The target is the bacterial toxin HigB-1.

Target sequence: MIESFACKRTQRLFEGAGCSNSFRAFRRQAERKLQLLDSATTLDFLRSPPGNRLEALRGDRQGQYSIRINDQWRICFRFENGAAFDVEIVDYH

Starting binder sequence: MVRHYEFRWRGRLYSVYASEDHFLVYVDRDGDGRPDEELVFDANGRLSYYAANISDDDVEFYRARDDPRLQRRFRRVIERARRELERRRRQ

Here is the predicted structure of the unmutated complex.
């Protein structure tokens, strides 16, 4: 379950309140992956889908995970006690 | 804990990732090993969303919680997926 967002653009997309220009090219894929993240109560659930490429992040994002939207974009988040926190869509070039 | 299983029903291959809280169901209509559809059901068997024509760049995505047509359309899928899980638990 998603409990908080680190990005208003990501939150608006998840809530159905609009899509920023930067997300338009992959909007529906991002919406799908956000709903998948909201459904998750364990990291194992997120690791199971073949295309998610769940990854534990390092450096400035140590303590976070990501799942794949496409080759260029990921959703980053913290995951604790069955919930996702600080959820945001990130350009991963 | 996530349990993964597959079953065929009405000419389609279903791949299920089941947990206590959700069922993630992939449907492969043409048997090419690439799922064409994705369904997520909550613990009560209600469809949260439906996705079709899945690719890296695009997907048809439908929020389903408040859509009774989509709930009816996929009700037999969750019923079958639950029956298959229960059968495997008794083994």
């Amino acid at each position: 379950m998603i409990e908080s967002f680190a990005c208003k653009r990501t939150q608006r997309l998840f809530e159905g309140a609009g899509c920023s220009n930067s997300f338009r090219a992959f909007r529906r894929q991002a919406e799908r992956k956000l709903q998948l993240l909201d459904s998750a109560t364990t990291l194992d659930f997120l690791r199971s889908p073949p295309g998610n490429r769940l990854e534990a992040l390092r450096g400035d994002r140590q303590g976070q995970y990501s799942i794949r939207i496409n080759d260029q974009w990921r959703i980053c988040f913290r995951f604790e006690n069955g919930a996702a926190f600080d959820v945001e869509i990130v350009d991963y070039h | 804990m996530v349990r993964h299983y597959e079953f065929r029903w009405r000419g389609r291959l279903y791949s299920v990732y089941a947990s206590e809280d959700h069922f993630l169901v992939y449907v492969d209509r043409d048997g090419d090993g690439r799922p064409d559809e994705e369904l997520v059901f909550d613990a009560n068997g209600r469809l949260s969303y439906y996705a079709a024509n899945i690719s890296d760049d695009d997907v048809e995505f439908y929020r389903a919680r408040d859509d009774p047509r989509l709930q009816r359309r996929f009700r037999r899928v969750i019923e079958r997926a639950r029956r298959e899980l229960e059968r495997r638990r008794r083994q």

All structures and binding effects described here are model predictions, and experiments might show something different.

## Mutant 1: position 61

Leucine in place of the binder's Phe61 leaves predicted binding about the same. From strand 6, phenylalanine lies against the target's helical residues Glu31, Arg32 and Gln35, and leucine keeps the first two of these contacts. A somewhat smaller hydrophobic side chain therefore seems adequate. The starting design remains the parent sequence, the best design so far and the basis for the next mutant.

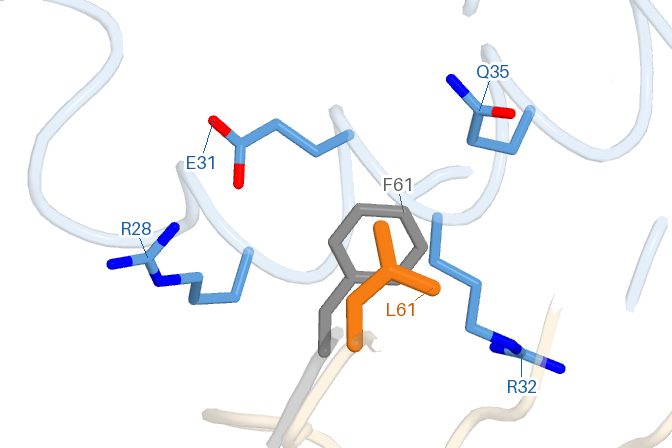
Leucine in place of binder Phe61, with the old side chain in gray, the new one in orange, and target Arg28, Glu31, Arg32 and Gln35 in blue. Dashes in these pictures mark polar contacts in a single prediction; a bond that most other predictions lack is treated as absent in the text.

## Mutant 2: position 48

Isoleucine in place of the binder's Ser48 is predicted to boost binding. The serine, on strand 5, has no lasting contact with the target, whereas isoleucine grazes target Gln35 and Ser39. Binder Phe61 also gains packing against target Arg28. The larger, branched side chain may help fill the edge of the interface, and it generally suits a strand well. Ile48 is carried forward.

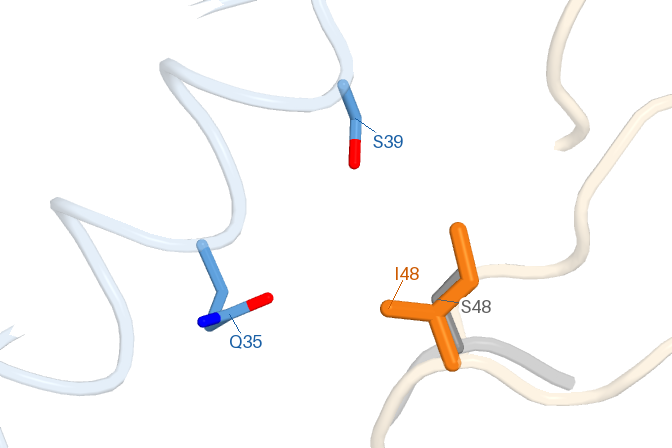
Isoleucine in place of binder Ser48, with target Gln35 and Ser39.

## Mutant 3: positions 21 and 38

With leucine in place of Asp21 and histidine in place of Glu38, the binder ranks far lower. In the parent sequence, the loop residue Asp21 rests against target Thr41, and Glu38 on strand 4 forms a salt bridge with target Arg32. The mutant cannot be placed on the target with confidence. Removing the arginine's charge partner is a plausible cause, but this mutant cannot separate the two substitutions. Neither is kept.

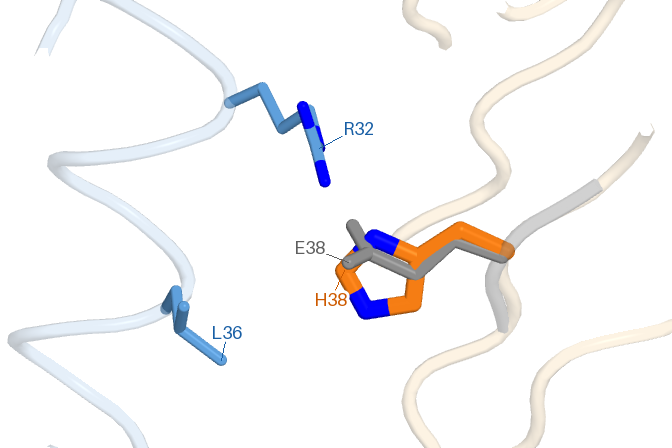
Histidine in place of binder Glu38, overlaid on the pose of the parent sequence, with target Arg32 and Leu36.

## Mutant 4: position 40

Leucine in place of the binder's Val40 is strongly favored by the calculation. Valine, on strand 4, only brushes target Ser39, but leucine extends to the ring of target Phe45. Binder Val2 and Tyr17 also gain contacts with target Ser48 and Pro49, respectively, although binder Arg63 loses its hydrogen bonds to the target backbone. The extra carbon probably allows better burial of the hydrophobic surface around that ring. Leu40 joins the parent sequence.

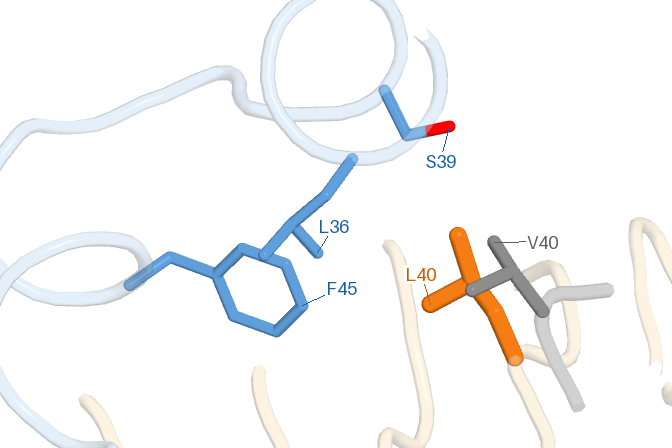
Leucine in place of binder Val40, with target Leu36, Ser39 and Phe45.

## Mutant 5: positions 19 and 40

Glutamate in place of the binder's Ser19, together with phenylalanine in place of its Leu40, is expected to reduce affinity greatly. The loop serine scarcely meets target Phe45. Both new side chains press against that ring, and the phenylalanine also reaches target Ser39, while binder Val2 and Tyr17 lose some of their packing. Crowding is a reasonable inference, though either substitution could be responsible. The parent sequence stands.

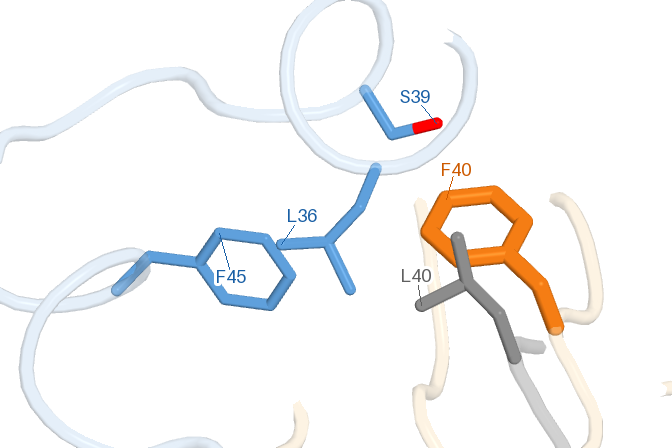
Phenylalanine in place of binder Leu40, with target Leu36, Ser39 and Phe45.

## Mutant 6: position 38

Phenylalanine in place of the binder's Glu38 is predicted to diminish binding sharply. An uncharged ring cannot reproduce the glutamate's salt bridge with target Arg32, and no reliable bound arrangement emerges. Because this is the only substitution, it points to position 38 as sensitive, whether to lost charge or to added bulk. Glutamate is retained.

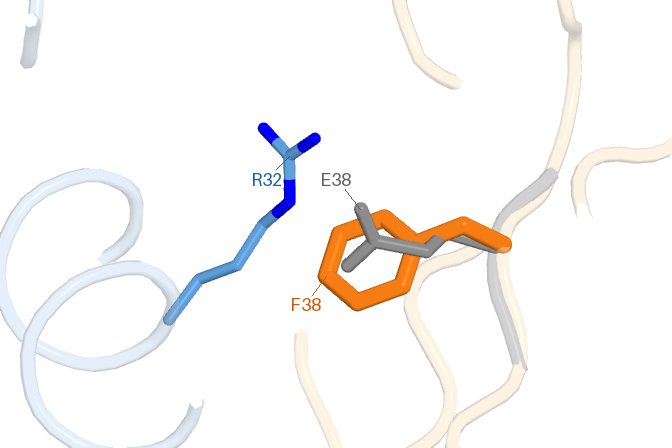
Phenylalanine in place of binder Glu38, overlaid on the pose of the parent sequence, with target Arg32.

## Mutant 7: position 49

A binder with serine in place of Tyr49 ranks about level with the parent sequence. The tyrosine on strand 5 lies against target Arg32 and Gln35, while serine makes only a glancing contact with the glutamine. Packing shifts elsewhere, with gains that include binder Glu38 against target Arg32 and binder Phe61 against target Arg28. These may compensate for the missing ring. The substitution is not carried forward.

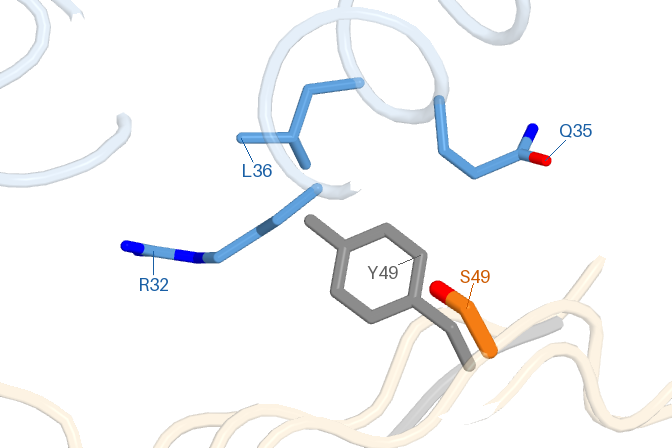
Serine in place of binder Tyr49, with target Arg32, Gln35 and Leu36.

## Mutant 8: position 22

Tyrosine in place of the binder's His22 is disfavored by the calculation. Histidine, on strand 3, contacts target Ser39 and Phe45 and forms a hydrogen bond to the backbone of that serine. Tyrosine keeps only the contact with target Phe45. Its hydroxyl lies farther out than the histidine nitrogens, so it is probably ill placed to make the same bond. His22 stays in the parent sequence.

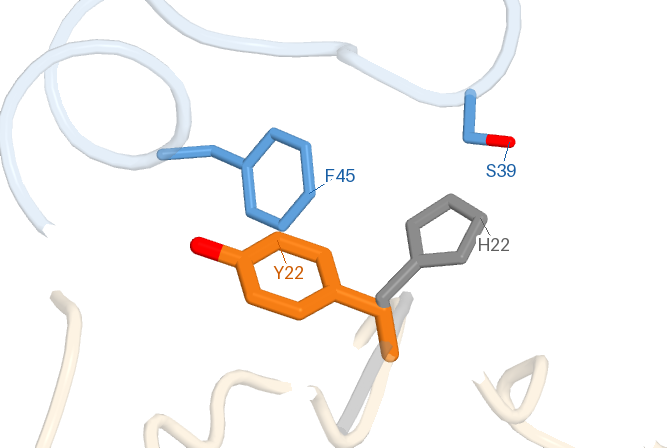
Tyrosine in place of binder His22, with target Ser39 and Phe45.

## Mutant 9: position 52

Glutamate in place of the binder's Ala52 has little effect on expected affinity. Neither residue makes a persistent target contact from this position on strand 5. The result suggests that extra negative charge offers little without a partner in reach, even at a site bearing several arginines. The parent sequence is unchanged.

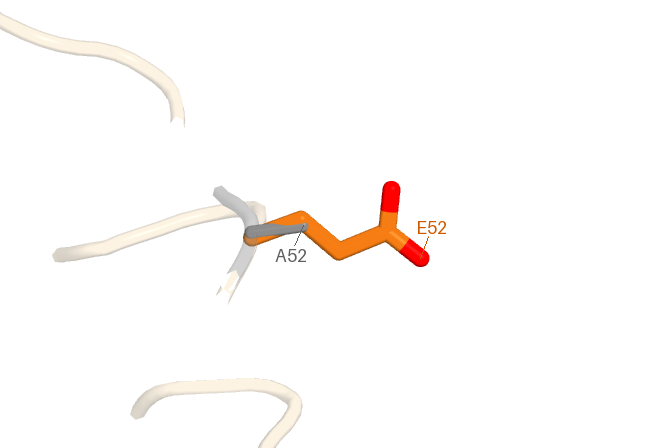
Glutamate in place of binder Ala52, with no target residue near enough to be drawn.

## Mutant 10: position 38

With aspartate in place of Glu38, the binder ranks about the same. The shorter acid still forms the salt bridge with target Arg32, although contacts with target Gln29 and Gln35 are lost elsewhere. Set beside the phenylalanine mutant, this implies that the carboxylate matters more here than exact side chain length. The parent sequence keeps glutamate.

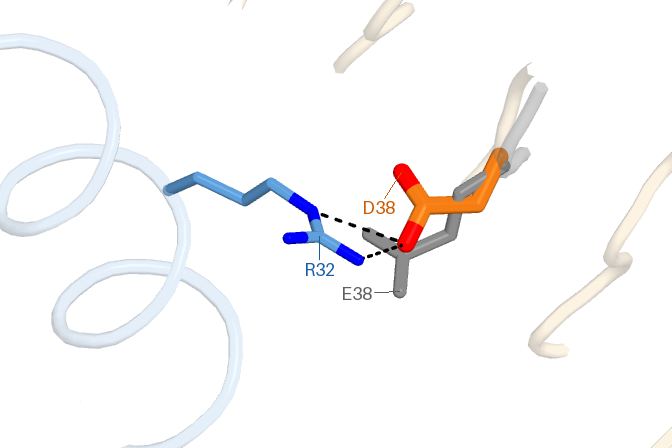
Aspartate in place of binder Glu38, with target Arg32.

## Mutant 11: position 19

Methionine in place of the binder's Ser19 is heavily disfavored by the calculation. Methionine settles against target Phe45, which serine only skims, but binder His22 loses its own contact with that ring. Binder Val2 and Tyr17 also part from target Ser48 and Pro49, as they do in the mutant carrying glutamate here. A long side chain in this loop appears to displace useful neighbors, so serine is retained.

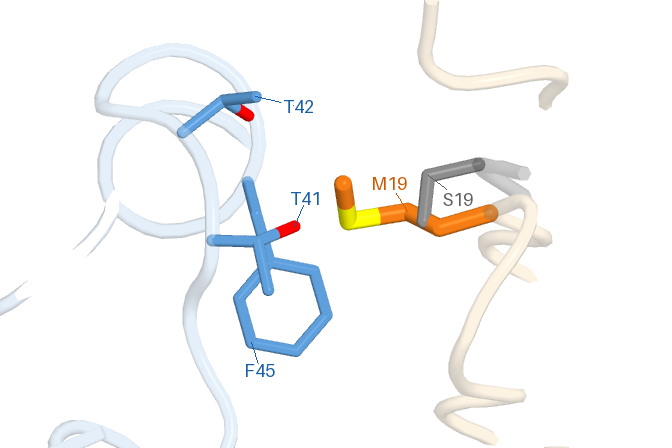
Methionine in place of binder Ser19, with target Thr41, Thr42 and Phe45.

## Mutant 12: positions 51 and 61

Glycine in place of the binder's Ala51 and serine in place of its Phe61 are together predicted to diminish binding greatly. Glycine gives up the alanine's light contact with target Arg32. Serine still meets that arginine but loses the phenylalanine's contacts with target Glu31 and Gln35. Serine may be too small to cover the helix as phenylalanine or leucine does, and glycine may loosen strand 5. Their separate effects are unknown, and both are set aside.

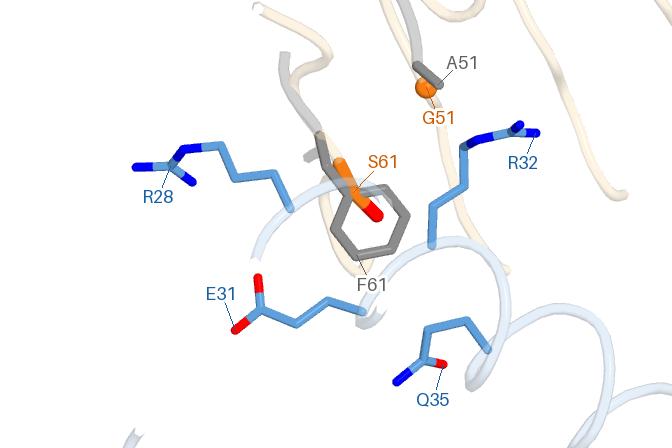
Serine in place of binder Phe61 and glycine in place of binder Ala51, with target Arg28, Glu31, Arg32 and Gln35.

## Mutant 13: positions 58 and 59

Threonine in place of Asp58 and glutamate in place of Val59, both in a binder loop, are expected to enhance affinity. Valine lies against target Arg28, Gln29 and Arg32. Glutamate preserves the first two contacts and forms a salt bridge with the third residue. Threonine has no stable target contact, so the backbone hydrogen bond from position 58 to target Gln29 disappears. The new charge pair is a likely source of the gain, although neither substitution is tested alone. Both enter the parent sequence.

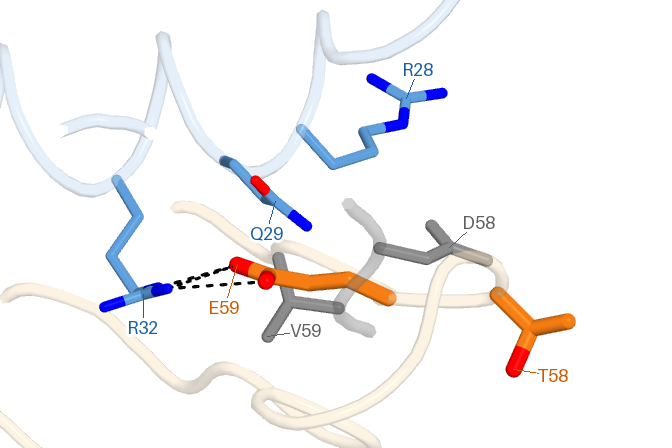
Glutamate in place of binder Val59 and threonine in place of binder Asp58, with target Arg28, Gln29 and Arg32.

## Mutant 14: position 2

A binder with aspartate in place of Val2 ranks lower. Valine, in the N-terminal loop, nestles against target Asp44, Phe45 and Ser48, and aspartate maintains none of these contacts. A carboxylate is costly to bury against an aromatic ring and may be repelled by target Asp44, which would account for the result. Valine is kept.

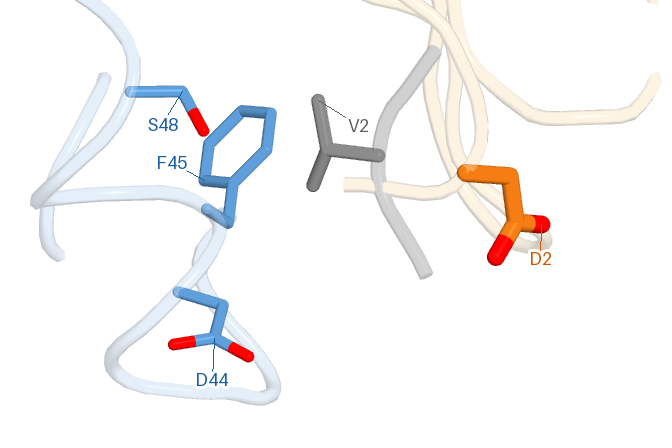
Aspartate in place of binder Val2, with target Asp44, Phe45 and Ser48.

## Mutant 15: position 38

Tyrosine in place of the binder's Glu38 is expected to reduce affinity severely. In the parent sequence, glutamate both lies against target Arg32 and pairs with its charge, whereas the mutant yields no trustworthy model of the complex. A polar ring apparently cannot stand in for the acid, even with binder Glu59 available to the same arginine. The substitution is dropped.

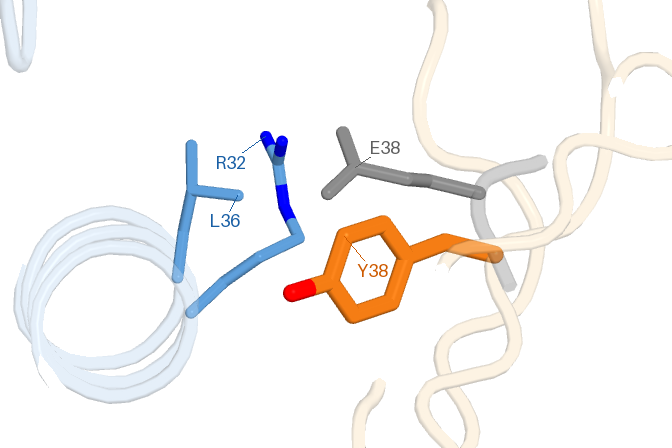
Tyrosine in place of binder Glu38, overlaid on the pose of the parent sequence, with target Arg32 and Leu36.

## Mutant 16: position 59

With aspartate in place of Glu59, the binder ranks far lower. Aspartate still touches target Arg28 but loses both the packing against target Gln29 and the salt bridge with target Arg32. Farther away, binder Leu40 loses contact with target Phe45. Since the charge is unchanged, reach is the likely explanation: this loop position seems to need the extra methylene group that position 38 can spare. Glutamate remains.

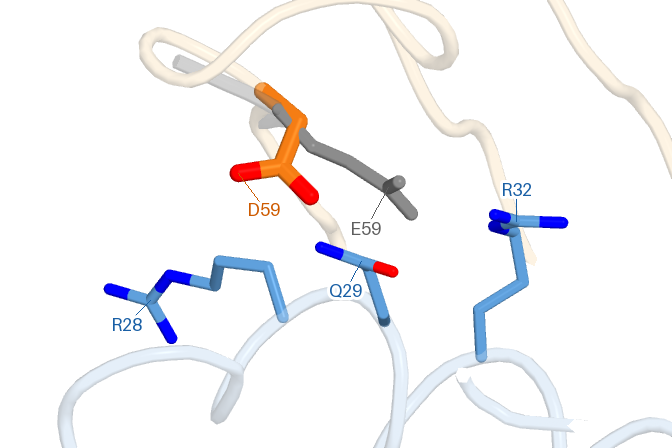
Aspartate in place of binder Glu59, with target Arg28, Gln29 and Arg32.

## The design and its interface

The best design overall is mutant 13, which carries leucine in place of Val40, isoleucine in place of Ser48, threonine in place of Asp58 and glutamate in place of Val59. It ranks far higher than the starting binder, and its interface is predicted with confidence.

Final binder sequence: MVRHYEFRWRGRLYSVYASEDHFLVYVDRDGDGRPDEELLFDANGRLIYYAANISDDTEEFYRARDDPRLQRRFRRVIERARRELERRRRQ

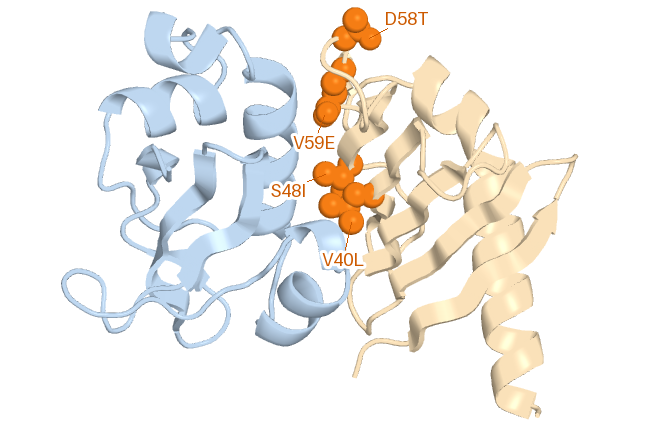
The whole final complex, with the target in pale blue, the binder in pale orange and the side chains that differ from the start as orange spheres.

The predictions favor a binder that serves two neighboring surfaces of HigB-1. Around target Arg32, they favor acids that can reach the arginine: glutamate or aspartate at binder position 38, and glutamate at 59, modelled alongside Thr58. Phenylalanine or leucine at 61 and isoleucine at 48 suit the same target helix, while the ring at 49 appears dispensable.

Around target Phe45, they favor closely fitted packing, with binder Leu40 and Val2 supplying hydrophobic contact, His22 adding a hydrogen bond to the target backbone, and a small serine at 19 leaving them room. They disfavor aromatic rings at 38, aspartate at 2 or 59, tyrosine at 22, long side chains at 19, and trimming positions 51 and 61 together.